Mutating an antibody Fv against a cyclic nucleotide-binding domain protein

The target is a cyclic nucleotide-binding domain-containing protein from Chloroflexota: MSNQVRVFESSTDGENIAAGHVIFSQGDHGDKMYAVQSGEVDILFNGKVVETVGEGGIFGEMAIIDEAPRSAGAVARTDCKIVPVDQKRFLYMVQNTPFFAISVMRVISQRVRKLDRLSYESEQK

The starting Fv, with VH and VL each numbered sequentially: VH: QVQLVQSGAEVKKPGASVKVSCKASGYTFTKYAMHWVRQAPGQGLEWIGKIGTKDDDTHFNQKFEDRATLTVDRSTSTVYMELSSLRSEDTAVYYCAKLYYYEGSYWGQGTTVTVSS VL: DIQMTQSPSSLSASVGDRVTITCRTSGNIKNNLAWYQQKPGKAPKLLIYNAKTLADAVPSRFSGSGSGTDYTLTISSLQPEDFATYYCQHYYNYPFTFGGGTKVEIK

All structures and binding effects here are computed rather than measured, and they may be mistaken.

1. What does VH D57→E / VL K30→V do to the starting design? Predicted affinity is lower, so the parent sequence stays. VH D57 in CDR-H2 sits near the like-charged target D79, and glutamate keeps that charge. VL K30 in CDR-L1 has no stable contact to lose. The variant cannot be placed reliably, leaving the cause unclear.

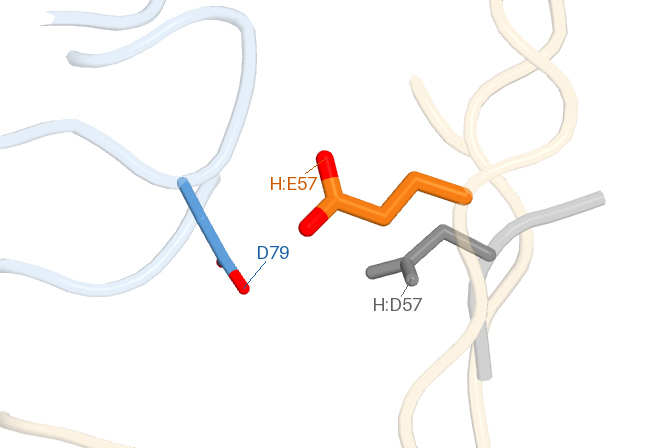
VH D57→E beside target D79, with the old side chain gray, the new one orange and the target blue. These views use one predicted model apiece and draw its polar contacts as dashes; the text counts only contacts that most of the models share.

2. How does VH K31→R / VH Y100→F fare? Predicted binding is greatly improved, and this becomes the parent sequence. Without its hydroxyl, VH 100 in CDR-H3 trades a hydrogen bond to target D42 and contact with V75 for packing against target A19, G20, A76 and R77. VH Y102 now hydrogen-bonds to target D42 and R77, and VH E103 forms a salt bridge with R77. VH R31 in CDR-H1 lies against that arginine despite their like charges. The reorganized loop may explain the gain, but neither mutation is tested alone.

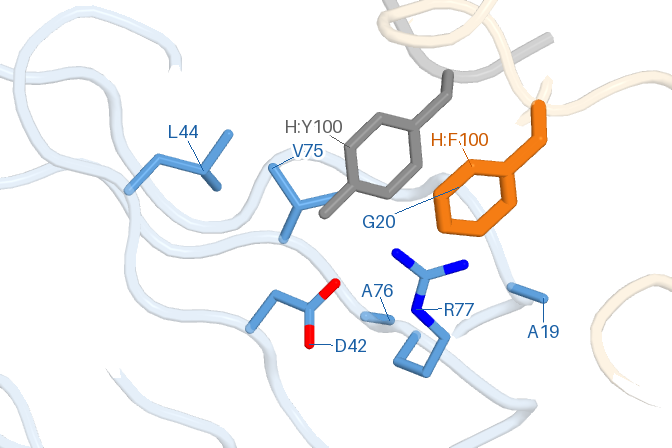
VH Y100→F with target A19, G20, D42, V75, A76 and R77.

3. What follows from VL N50→G / VL Y94→E? The calculation strongly disfavors the pair and finds no dependable pose. Glycine removes the CDR-L2 side chain that touches target V22 and hydrogen-bonds to S25. In CDR-L3, glutamate replaces a ring that rests on target A18 and hydrogen-bonds to D79, plausibly setting two negative charges against each other.

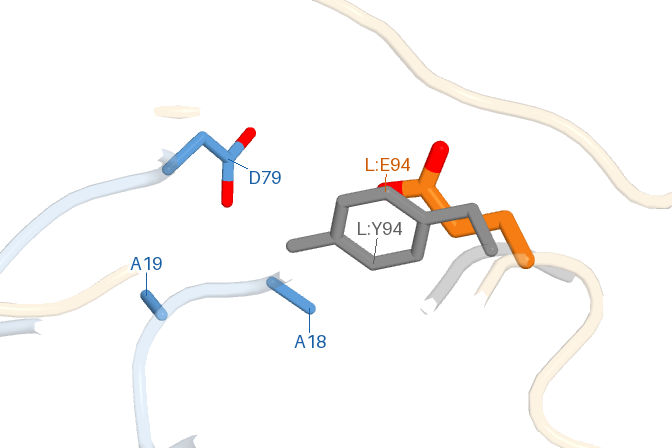
VL Y94→E near target A18, A19 and D79, overlaid on the parent's pose.

4. What is the effect of VH F100→M / VL Y92→F? It is predicted to be deleterious. Methionine keeps target G20 and R77 but loses A19 and A76, perhaps because a flexible chain covers less than a flat ring. VL F92 still touches target H21 but loses a backbone hydrogen bond with A18. Hydrogen bonds from VH Y102 to target R77 and VL N32 to target H21 also disappear.

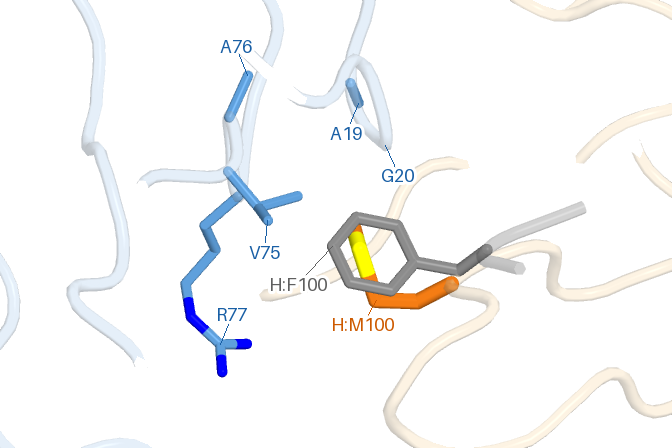
VH F100→M with target A19, G20, V75, A76 and R77.

5. Where does VH Y32→W / VL Y94→H lead? Predicted affinity is much lower, and the binding position is uncertain. Tryptophan lacks the hydroxyl with which VH Y32 can hydrogen-bond to target R77. Histidine at VL 94 is shorter and more polar than tyrosine, and may cover target A18 less well.

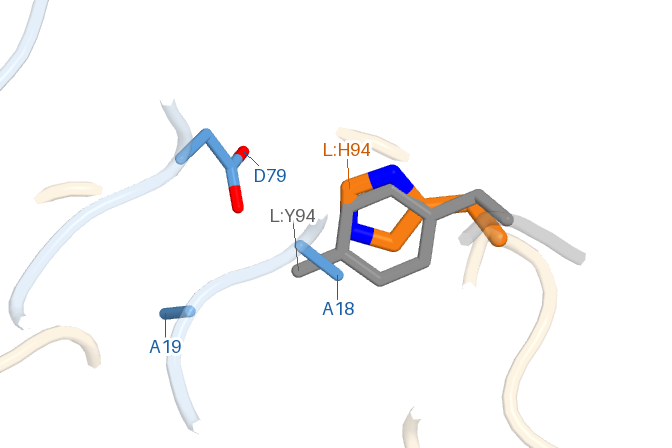
VL Y94→H with target A18, A19 and D79.

6. How does the calculation judge VH F100→Y / VL Y91→I? The pair is strongly disfavored. The restored tyrosine regains its hydrogen bond to target D42 but leaves A19 and A76, while VH Y102 loses its bonds to target D42 and R77, suggesting the two tyrosines compete. VL I91 in CDR-L3 touches target G20 but no longer H21, and the bond from VL N32 to that histidine goes too.

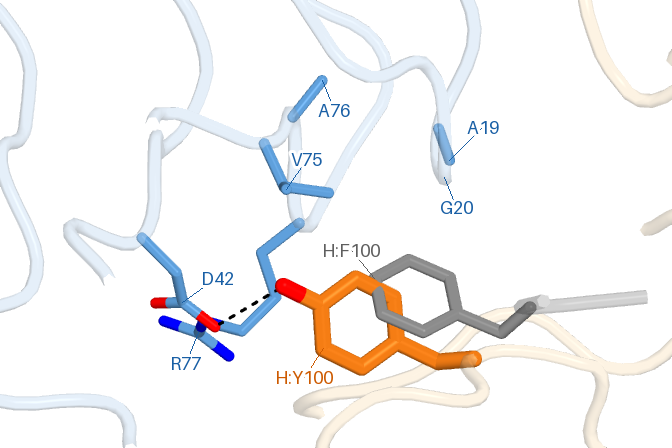
VH F100→Y with target A19, G20, D42, V75, A76 and R77.

7. What happens with VH K50→R / VL Y91→F? Predicted binding is sharply reduced, with no trustworthy pose. VH K50 forms a salt bridge with target D79, and VL Y91 lies against target G20 and H21. The mutations preserve the charge and the ring, so exact shape or the hydroxyl may matter, though the old contacts cannot tell us which.

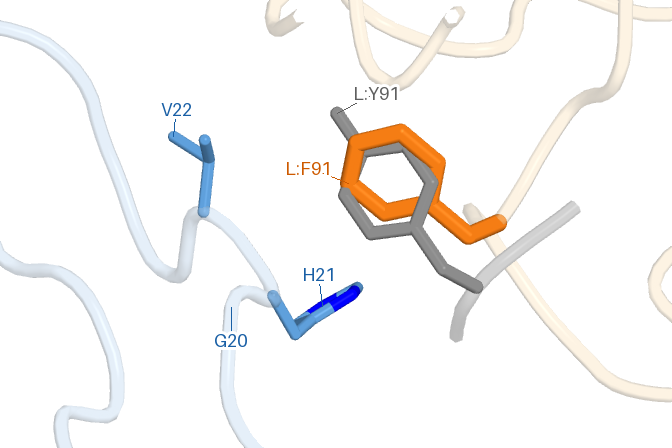
VL Y91→F with target G20, H21 and V22.

8. What does this round's VL N32→S / VL Y94→L bring? Predicted affinity is higher, and both mutations join the parent sequence. The smaller serine keeps the hydrogen bond to target H21, giving up packing there and a bond to the V22 backbone. Leucine keeps nonpolar contact with target A18 but releases D79. VL Y92 gains packing on target E15 and I17 and a hydrogen bond to E15, which may outweigh the losses, including the bond from VL N50 to target S25.

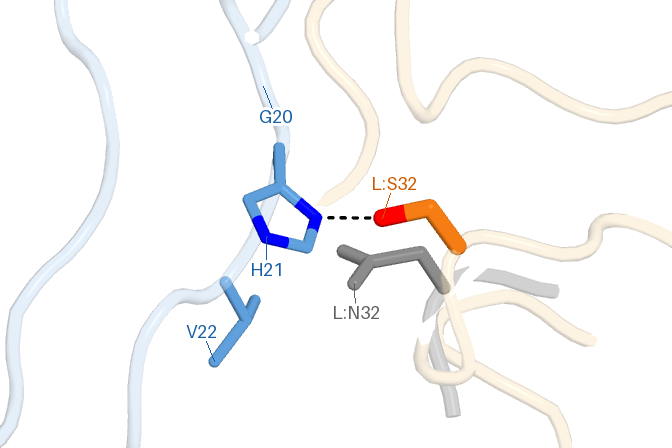
VL N32→S with target G20, H21 and V22.

9. What comes of VH R31→H / VL N93→S? Predicted binding is reduced. Histidine only grazes target R77, removing the close approach of like charges. VL 93 in CDR-L3 brushes target N16 and A18 before and after, losing only a faint touch on I17. These small shifts do not explain the decline.

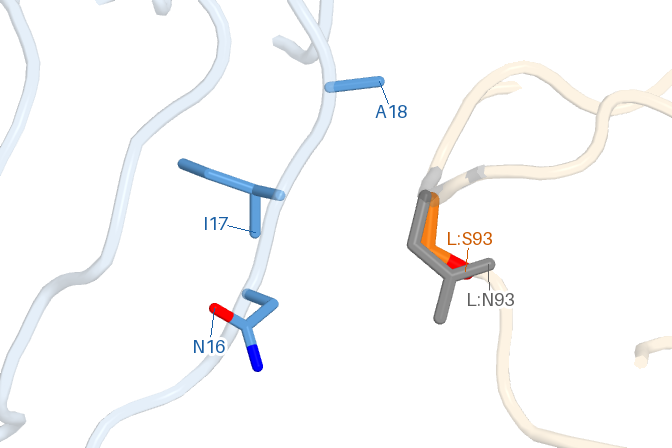
VL N93→S with target N16, I17 and A18.

10. How do VL N50→Q / VL Y92→N act together? They are predicted to be strongly deleterious, and the pose is unresolved. Glutamine lengthens the side chain beside target V22. Asparagine is probably too small to replace VL Y92, which spans target E15, I17 and H21 and hydrogen-bonds to E15.

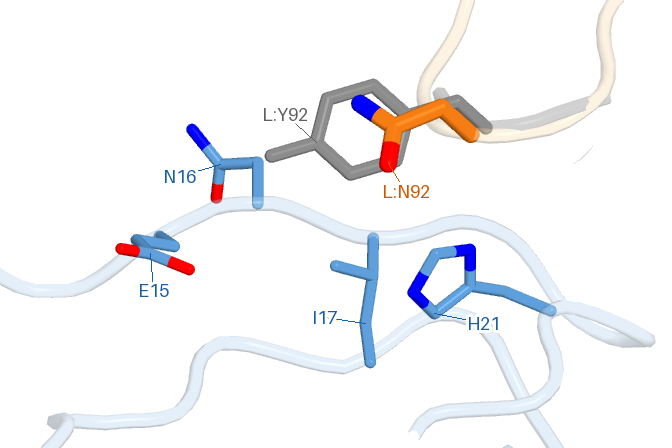
VL Y92→N with target E15, N16, I17 and H21.

11. What does the calculation make of VH Y32→A / VH F100→W? It disfavors them. Alanine loses what is by now only a glancing contact with target R77. Tryptophan keeps R77 but leaves target A19, G20 and A76, suggesting that the larger ring cannot settle where phenylalanine does.

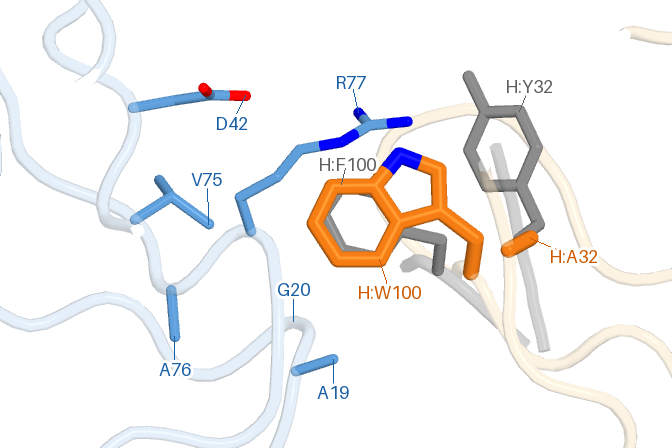
VH Y32→A / VH F100→W with target A19, G20, D42, V75, A76 and R77.

12. What is the result of VH Y101→L / VH Y102→M? The pair is predicted to be beneficial and is carried into the parent sequence. Neither tyrosine nor leucine at VH 101 makes a lasting contact in this pose. Methionine at VH 102 keeps target V75, a natural partner for a nonpolar chain, but loses L44. The contacts do not account for the gain.

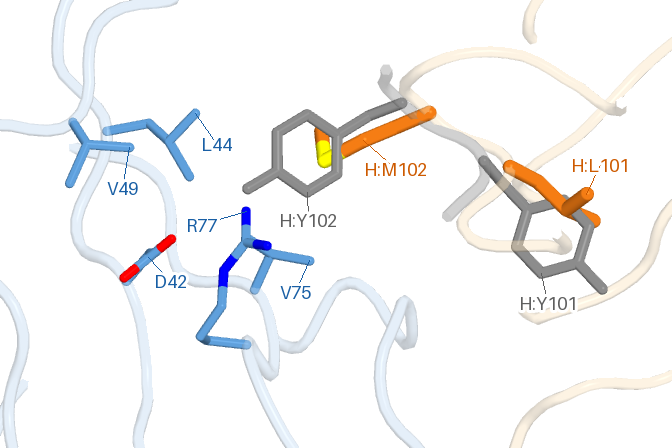
VH Y101→L / VH Y102→M with target D42, L44, V49, V75 and R77.

13. How does VH F100→V / VL N93→F compare with the parent sequence? Predicted affinity is far lower, and no convincing pose emerges. Valine is probably too short to reach across target A19, G20 and R77 as phenylalanine does. The other mutation puts a bulky ring where asparagine only skims target N16, I17 and A18.

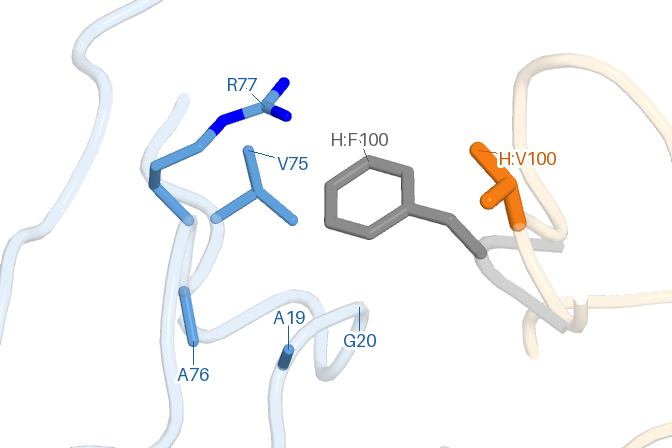
VH F100→V near target A19, G20, V75, A76 and R77, overlaid on the parent's pose.

14. What does VH Y32→E / VL Y92→G do? Predicted binding is greatly reduced, with no reliable placement. Glutamate could in principle pair with nearby target R77. Glycine, however, removes the whole side chain covering target E15, I17 and H21, and may loosen the backbone that hydrogen-bonds to A18.

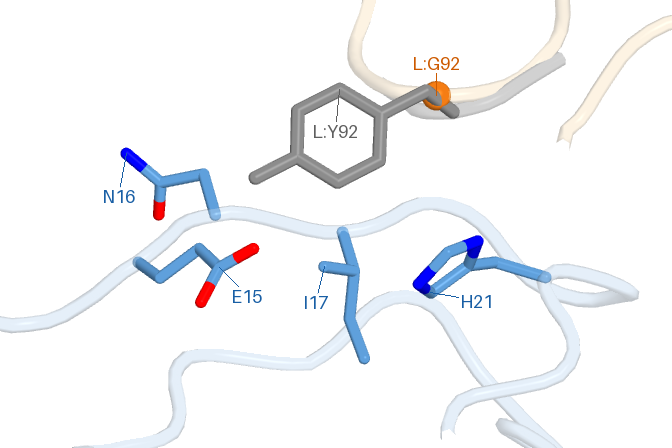
VL Y92→G near target E15, N16, I17 and H21, overlaid on the parent's pose.

15. How does a round with VL N50→Y / VL N93→T turn out? It is strongly disfavored by the calculation. The Fv shifts on the target, and neither new residue holds a contact. VL 50 leaves target V22, VL 93 leaves target N16 to A18, and VL Y92 stops packing against target E15. The site beside V22 may suit asparagine's particular size and polarity.

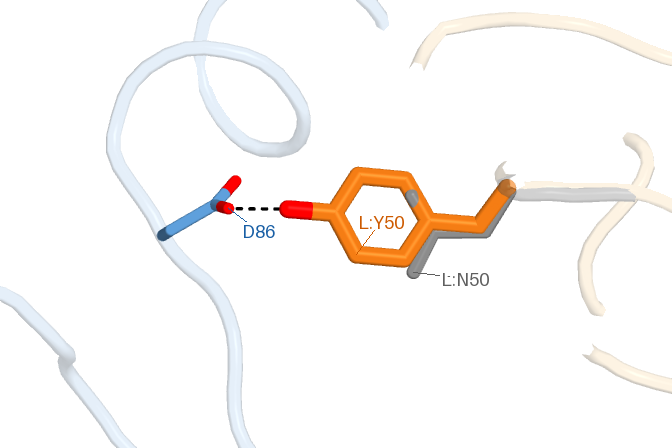
VL N50→Y with target D86, the parent binder overlaid on the variant's pose.

16. What is the effect of VL N93→K / VL L94→Y? It is predicted to be roughly neutral, and the parent sequence is kept. Lysine barely reaches target N16 and A18. Tyrosine retains target A18 and recovers the hydrogen bond to D79, but VL Y92 loses its packing against target E15, so the changes may cancel.

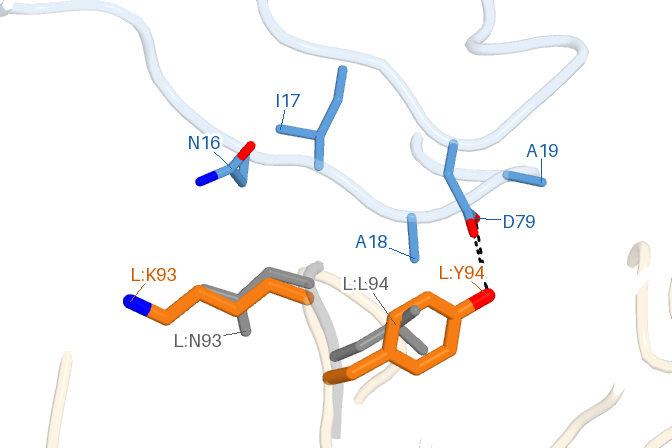
VL N93→K / VL L94→Y with target N16, I17, A18, A19 and D79.

17. What follows from VH R31→K / VL N50→I? Predicted affinity is much lower, and the pose is undetermined. Lysine keeps a positive charge near target R77 but lacks arginine's flat end group. Isoleucine might seem suited to target V22, yet it is branched and has no amide. Either mutation could be responsible.

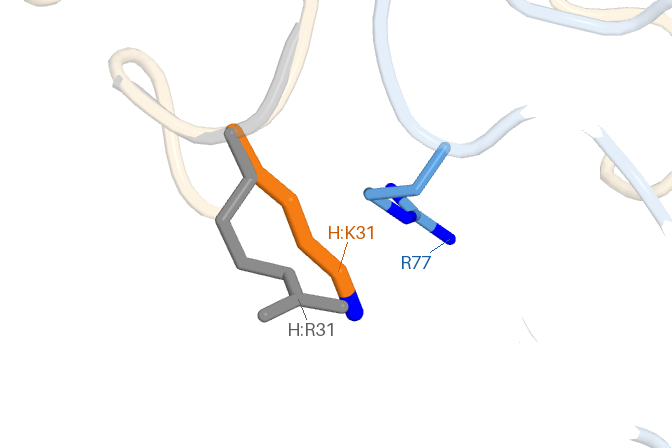
VH R31→K near target R77, overlaid on the parent's pose.

The best design comes from round 12 and carries VH K31→R / VH Y100→F / VH Y101→L / VH Y102→M / VL N32→S / VL Y94→L. Its modelled interface is confident, and its predicted affinity is far higher than at the start: VH: QVQLVQSGAEVKKPGASVKVSCKASGYTFTRYAMHWVRQAPGQGLEWIGKIGTKDDDTHFNQKFEDRATLTVDRSTSTVYMELSSLRSEDTAVYYCAKLFLMEGSYWGQGTTVTVSS VL: DIQMTQSPSSLSASVGDRVTITCRTSGNIKNSLAWYQQKPGKAPKLLIYNAKTLADAVPSRFSGSGSGTDYTLTISSLQPEDFATYYCQHYYNLPFTFGGGTKVEIK

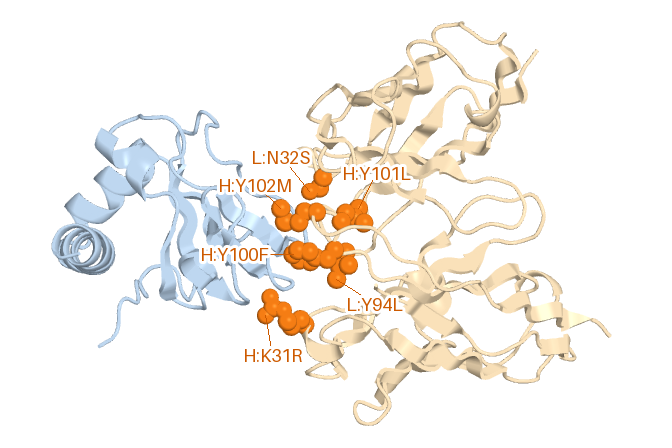
The final complex, with the target pale blue, the binder pale orange and side chains that differ from the start as orange spheres.

What does this target want from a binder? The predictions favor phenylalanine at VH 100 over target A19, G20 and R77, and tyrosines at VL 91 and VL 92, which together cover target E15, I17, G20 and H21. Nonpolar side chains suit target A18 (VL L94 and F96) and target V75 (VH M102), although tyrosine also serves at VL 94. Small polar residues sit at target H21 (VL S32) and V22 (VL N50). Three salt bridges complete the interface: VH K50 to target D79, VH E103 to target R77, and VL K30 to target E15. Arginine is preferred at VH 31 despite the charge of target R77.

The predictions argue against resizing VH F100 or restoring its hydroxyl, replacing VL N50, Y91 or Y92, swapping VH K50 for arginine, and placing glutamate or histidine at VL 94. Because every round pairs two mutations, the preference at any single position remains an inference.